Side-chain requirements of a nanobody modelled against the sulfurtransferase GlpE

The site considered here on GlpE, a bacterial thiosulfate sulfurtransferase, mixes two kinds of chemistry. Its loops and helices present polar groups that give up water at a cost, interspersed with aromatic and aliphatic side chains that favor burial. A binder has to cover the nonpolar surface while replacing the hydrogen bonds that the polar groups lose. Every structure and binding outcome described below comes from computational prediction, and none has been measured.

Target sequence: MDQYSCISTAQALELLKKDATVADIRDQQSFVAGHMPHAVNVNNDNLHQFMQDADMDKPLLVCCYHGISSQSAAQFLVQQGFDEVYSVNGGFEAWRVDFPDQCEK

Starting nanobody sequence: EVQLVESGGGLVQPGRSLTLSCAASGFIVVIHPTGWYRQAPGKQRELVAAISYDGTNYADSVKGRFTISRDNAKNSIYLQMNSLRPEDTALYYCARLKTGDDPRPPVWGQGTQVTVSS

Co-folded model of the target and the binder:
Amino acid sequence: MDQYSCISTAQALELLKKDATVADIRDQQSFVAGHMPHAVNVNNDNLHQFMQDADMDKPLLVCCYHGISSQSAAQFLVQQGFDEVYSVNGGFEAWRVDFPDQCEK
Amino acid sequence: EVQLVESGGGLVQPGRSLTLSCAASGFIVVIHPTGWYRQAPGKQRELVAAISYDGTNYADSVKGRFTISRDNAKNSIYLQMNSLRPEDTALYYCARLKTGDDPRPPVWGQGTQVTVSS
């Protein structure tokens, strides 16, 4: 399907166990303060390189602050050729509450 | 860092057209809402046009005359201004807008002057 899905933080955790790619679209300062495991901080400077480097057949999780901007980003990435894209409901703010031991710096 | 650089302003006669450009860096314009504001001397800065992933919004005073657009490849937004009037004279700013998601304040460019006079 050429559409993304919205998923819970619990569903995102399960996909991480299956080696999903994580794109974090927050500002660098927020990213450095904490992010999901193995996340790449994606911005306009590295977006092209991110898409070149990514395995477009792997599940892609998109994380923002509260799960709103990640929906727009997820739709954009589907249009760029990613087969399986998910927006994480509640964003990193929900993730850090639900899984405080699953945050990287 | 977030930077916005406006260009395309100038002196034009009433009824003519002008296109403003805004080159953005430090954020992705297709994802983050951006827009154009203007400030005339002695007046408050006002929204002219905004563009988000799923739509556009215009001030009543410019509807039908101005069009906002974006070019994702150039990470840029544009304001096409047609049928310009003297009251459109202002300093025009490009901005990354504050959203309910991103907690950071809006970021402004330096502005580009548009002067409409006969």

Residues are numbered sequentially along each chain, without an antibody numbering scheme. In the starting model, the binder's CDR1 lies against target N43, N44, L47, A73 and F76, and its CDR2 meets target S72 and Q75. CDR3 covers target D27 and the segment from C64 to S69, while framework residue N75 of the binder touches target N44. Each variant is made from, and compared with, the best design so far, called the template.

G26S+F27Y, in CDR1, lowers predicted affinity. In the template, binder G26 forms a backbone hydrogen bond with target N44, which binder F27 only grazes. Serine may restrict a backbone shape that glycine adopts easily, but its effect cannot be separated from that of the hydroxyl added at position 27. The variant cannot be placed reliably on the target, and neither mutation is kept.

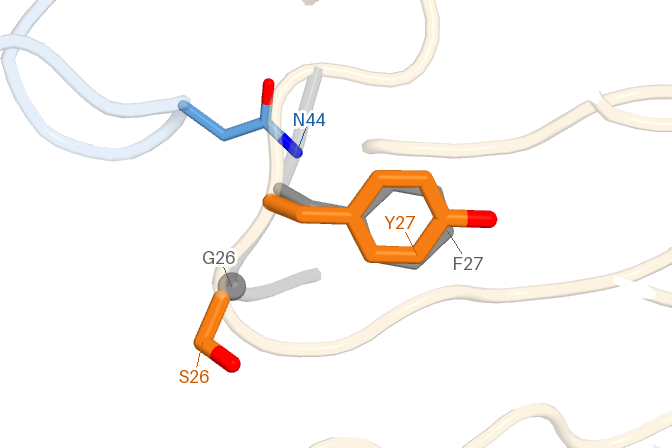
G26S+F27Y near target N44, with old side chains in gray, new ones in orange and target residues in blue. These views use one predicted model apiece and draw its polar contacts as dashes; the text follows the consensus of the predictions, so the two can differ.

With P103S, in CDR3, computed binding goes down. Binder P103 rests against the ring of target Y65, whereas the model leaves the contacts of the serine unresolved. A small polar side chain plausibly offers too little nonpolar surface here, and it may also loosen the loop. The template is unchanged.

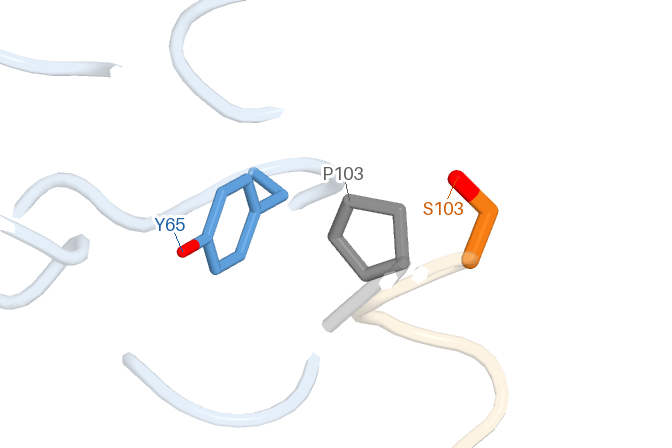
P103S beside target Y65.

Predicted affinity decreases for the CDR3 pair D101F+R104K. Binder D101 nestles among target C64, Y65, I68 and S69, hydrogen bonding to S69 and to the backbone of H66, while binder R104 lies against target D27. Phenylalanine cannot replace the hydrogen bonds of a carboxylate, and lysine keeps the charge of arginine without its flat guanidinium group. Either loss could matter, and no dependable model of the variant complex distinguishes them. Both mutations are dropped.

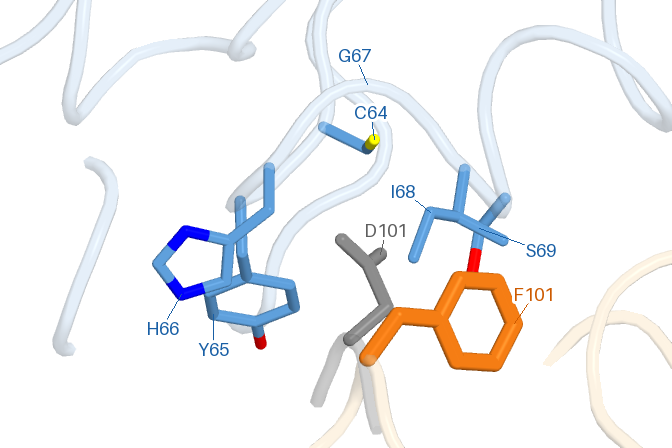
D101F, laid onto the template's pose, with target C64 through S69.

I28P+Y53T, spanning CDR1 and CDR2, gives much lower predicted affinity. In the template, binder I28 covers target N43, N44 and L47, and binder Y53 leans on target S72 and Q75. Proline constrains the backbone and removes its amide hydrogen, while threonine lacks the reach of an aromatic ring. The pair probably disturbs both patches, although the new arrangement is uncertain, and it is not retained.

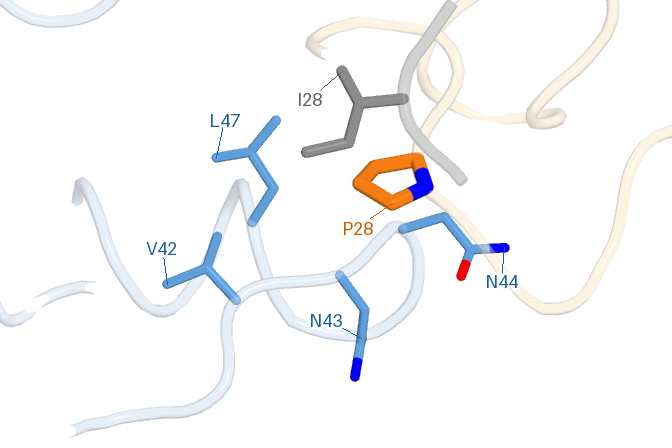
I28P with target V42, N43, N44 and L47.

The CDR3 charge reversal R104D decreases predicted affinity. Binder R104 sits against target D27, so the mutation would bring one carboxylate toward another. Repulsion is a reasonable inference, though the variant has no trustworthy binding geometry to confirm it. Arginine stays in the template.

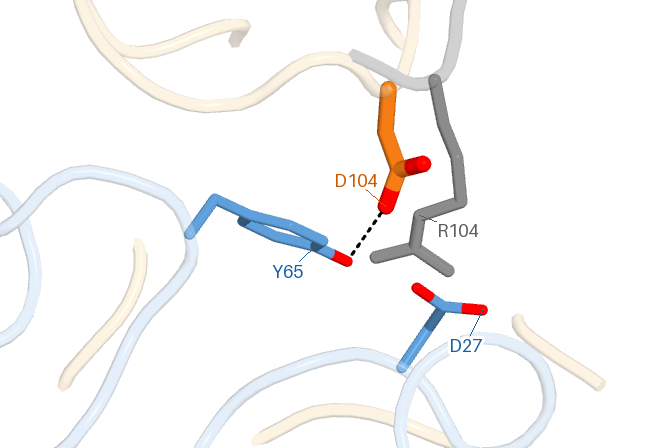
R104D near target D27 and Y65.

For I28Q+D102L, in CDR1 and CDR3, computed binding goes down sharply. Glutamine puts a flexible amide where binder I28 meets target N43, N44 and L47, and leucine removes the charge of binder D102, which adjoins target Y65. The new contacts are undetermined. Poorer nonpolar contact at position 28 and an altered CDR3 shape are both possible causes, and the pair is discarded.

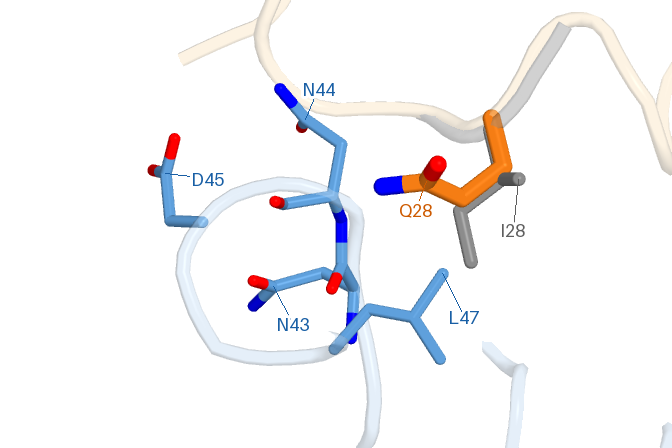
I28Q, superimposed on the template's pose, with target N43, N44, D45 and L47.

Predicted affinity is lower with G26Y+D101T, also in CDR1 and CDR3. Tyrosine adds a bulky ring where the binder's backbone bonds to target N44. Threonine, neutral and branched close to the backbone, is unlikely to reproduce the bonds from binder D101 to target H66 and S69. The variant's position on the target is unclear, neither mutation can be blamed alone, and the starting design remains the template.

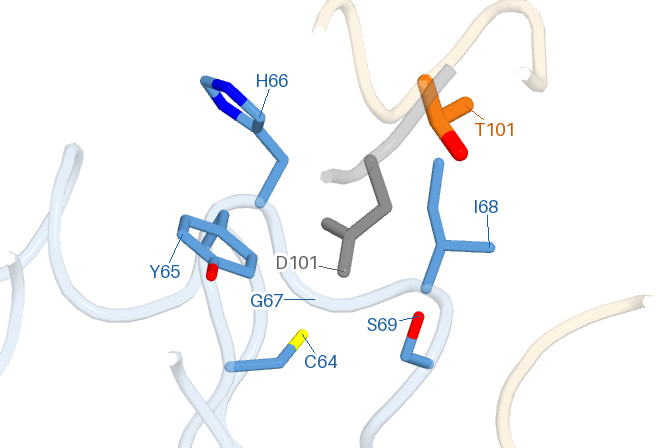
D101T, overlaid on the template's pose, with target C64 through S69.

G100D, in CDR3, produces a large increase in predicted affinity. Binder G100 has no consistent contact with the target, and the new aspartate only brushes target H66 and I68. Its neighbor, binder D101, however, gains a hydrogen bond to the backbone of target I68. Such light direct contact hardly explains so large a change, which suggests an indirect effect: replacing a flexible glycine may settle CDR3 in a shape that seats D101 better. G100D is carried forward in the new template.

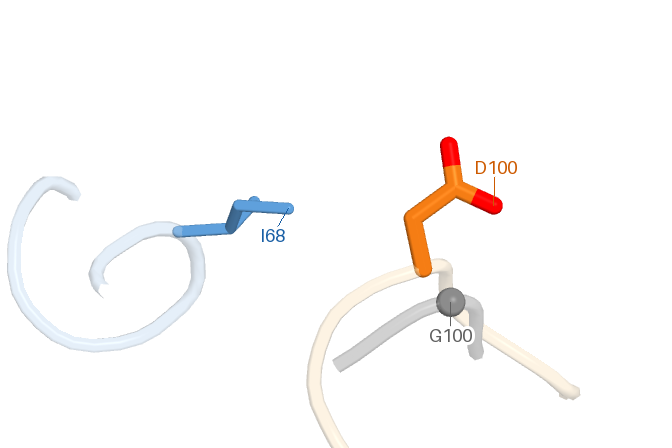
G100D next to target I68.

Computed binding goes down steeply with Y53R+D101E, in CDR2 and CDR3. In the current template, binder D101 hydrogen bonds to target S69 and to the backbone of Y65, H66, G67 and I68. Such a run of backbone groups can cradle an anion, and glutamate, although equally charged, may be too long to fit it. Arginine meanwhile replaces binder Y53, which contacts target S72, Q75 and F76 and hydrogen bonds to Q79. The two effects cannot be separated, the variant complex is poorly defined, and the template stands.

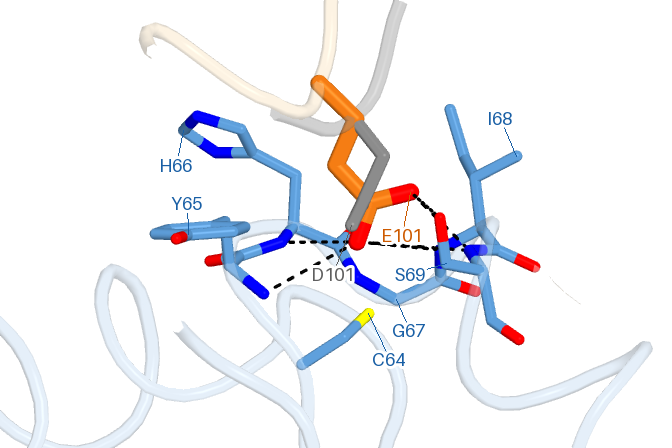
D101E with target C64, Y65, H66, G67, I68 and S69.

The CDR1 variant I28Q+V30F has far lower predicted affinity. Binder I28 now spans target V42, N43, N44 and L47, and binder V30 touches target F76. Glutamine may suit the aliphatic part of this patch poorly, and phenylalanine may be too large for the space beside target F76. Both remain conjectures because the model does not settle on a binding mode. Neither mutation is adopted.

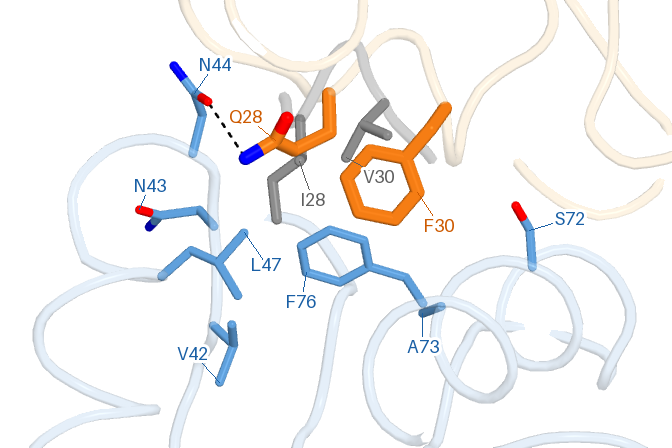
I28Q+V30F with target V42, N43, N44, L47, S72, A73 and F76.

With Y53F+P103L, in CDR2 and CDR3, predicted affinity is higher. Binder F53 keeps the contacts with target S72, Q75 and F76 but gives up the hydrogen bond to Q79, implying that the ring matters more than the hydroxyl. Binder L103 trades the proline's contact with target Y65 for a glancing one with H66. These contacts do not explain the gain, and neither mutation can be credited separately. Both join G100D in the template.

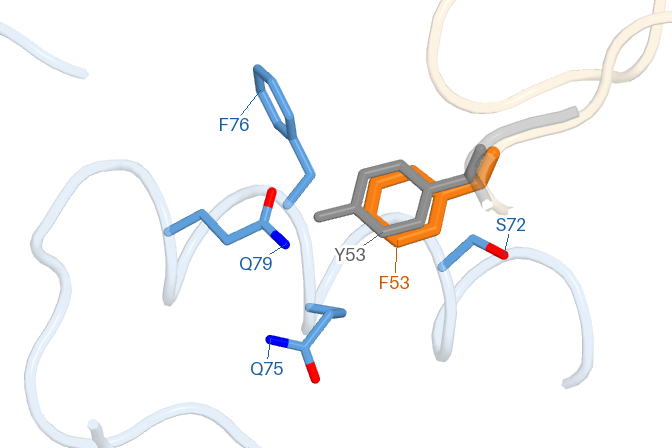
Y53F with target S72, Q75, F76 and Q79.

L103P+R104D, in CDR3, greatly decreases predicted affinity. The restored proline leaves target H66 and returns to Y65. Binder R104 forms a salt bridge with target D27 and a hydrogen bond with target Y65 in the template, whereas D104 loses both and places its negative charge close to D27. Repulsion agrees with the result for R104D alone, though the reversion at position 103 may contribute. The template keeps L103 and R104.

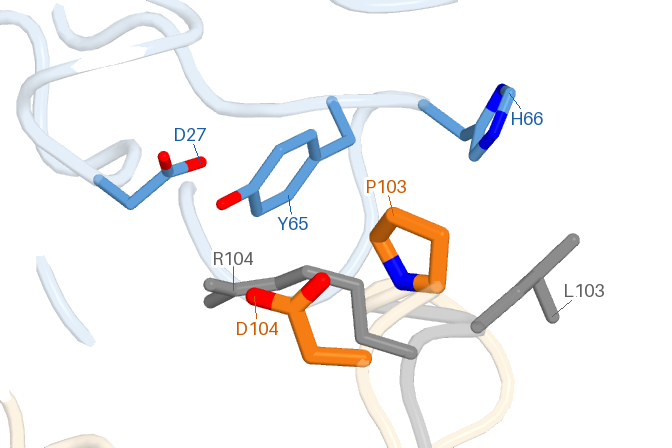
L103P+R104D with target D27, Y65 and H66.

Predicted affinity is much lower for I28Q+D101W, in CDR1 and CDR3. The variant removes the isoleucine lying across target V42, N43, N44 and L47, together with the carboxylate bonded to the target segment from Y65 to S69. A large indole seems unlikely to fit where aspartate does, and it cannot accept the same hydrogen bonds. No reliable placement emerges, the share of each mutation is unknown, and both are set aside.

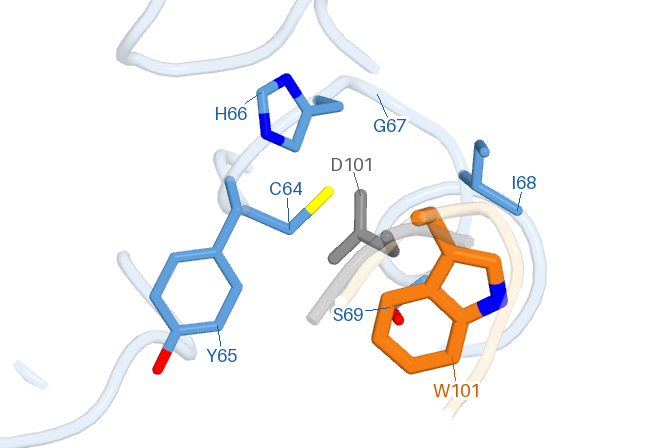
D101W, laid over the template's pose, with target C64 through S69.

When D102Y is introduced alone in CDR3, computed binding goes down by a wide margin. Binder D102 lies against target Y65, and the contacts of the tyrosine cannot be assigned. That modest original contact does not account for the size of the loss. Since the earlier variant containing D102L also fares poorly, the loop may need a small or acidic residue here. Aspartate is retained.

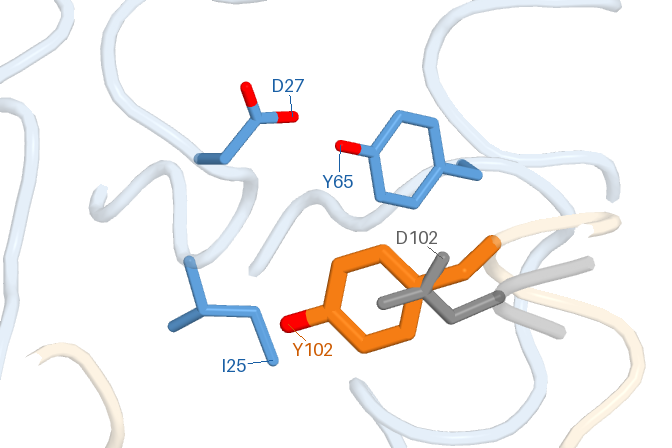
D102Y near target I25, D27 and Y65.

For I31V+H32F, in CDR1, computed binding goes up. Binder V31 keeps the isoleucine's contact with target A73 and adds S69. Whereas binder H32 has no persistent partner on the target, F32 settles against target I25, Y65 and S69. CDR3 adjusts as well: binder R96 gains a hydrogen bond to target Y65, binder R104 shifts its close contact from target D27 to Y65 while keeping the salt bridge, and binder D101 loses its bond to the Y65 backbone. Fuller enclosure of target Y65 is a plausible source of the gain, although neither mutation is tested alone. Both enter the template.

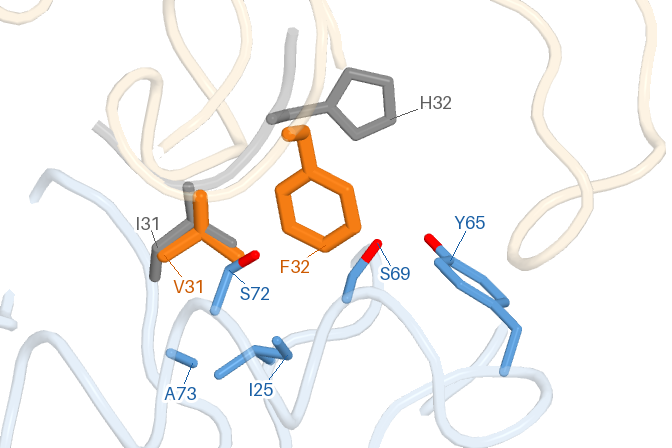
I31V+H32F with target I25, Y65, S69, S72 and A73.

L103F, in CDR3, brings a large decrease in predicted affinity. Leucine and phenylalanine both lie against target H66, but the variant loses the hydrogen bond from binder R96 to target Y65. The larger, stiffer ring may displace the loop enough to disturb contacts beyond its own. The mutation is not kept.

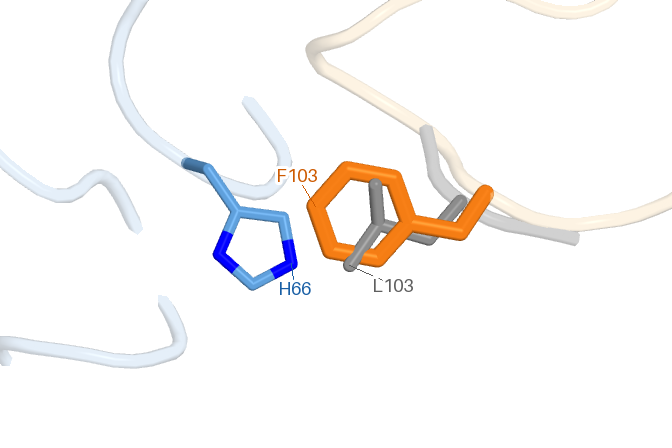
L103F beside target H66.

The best design overall carries I31V+H32F+Y53F+G100D+P103L. Its predicted affinity is much higher than that of the starting nanobody, and its interface is modelled with confidence.

Final sequence: EVQLVESGGGLVQPGRSLTLSCAASGFIVVVFPTGWYRQAPGKQRELVAAISFDGTNYADSVKGRFTISRDNAKNSIYLQMNSLRPEDTALYYCARLKTDDDLRPPVWGQGTQVTVSS

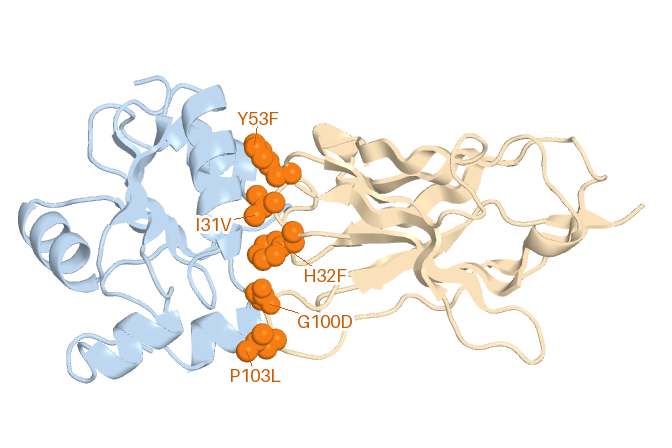
The whole final complex, with the target in pale blue, the binder in pale orange and side chains that differ from the start as orange spheres.

The predictions favor a binder that sets a short carboxylate, D101, against the target segment from C64 to S69, where it bonds to S69 and the backbone of H66, G67 and I68. They also favor aspartate on either side, with D100 apparently supporting the loop and D102 adjoining target Y65. Around that tyrosine, the preferred binder residues are an aromatic F32, a hydrogen-bonding R96 and a positive R104 that also pairs with target D27. Nonpolar binder side chains carry much of the remainder: I28 against target V42 and L47, V30 and F53 against F76, V31 against A73, and L103 against H66. The binder's backbone at G26 and F27 bonds to target N44.

Single mutations argue against a negative charge at binder position 104, tyrosine at 102, and serine or phenylalanine at 103, where a medium-sized aliphatic residue appears to fit best. Every variant that replaces binder G26, I28 or D101, or removes the ring at position 53, also has lower predicted affinity. Those changes always come with a second mutation, so their individual costs are unknown, but the predictions favor leaving these features in place.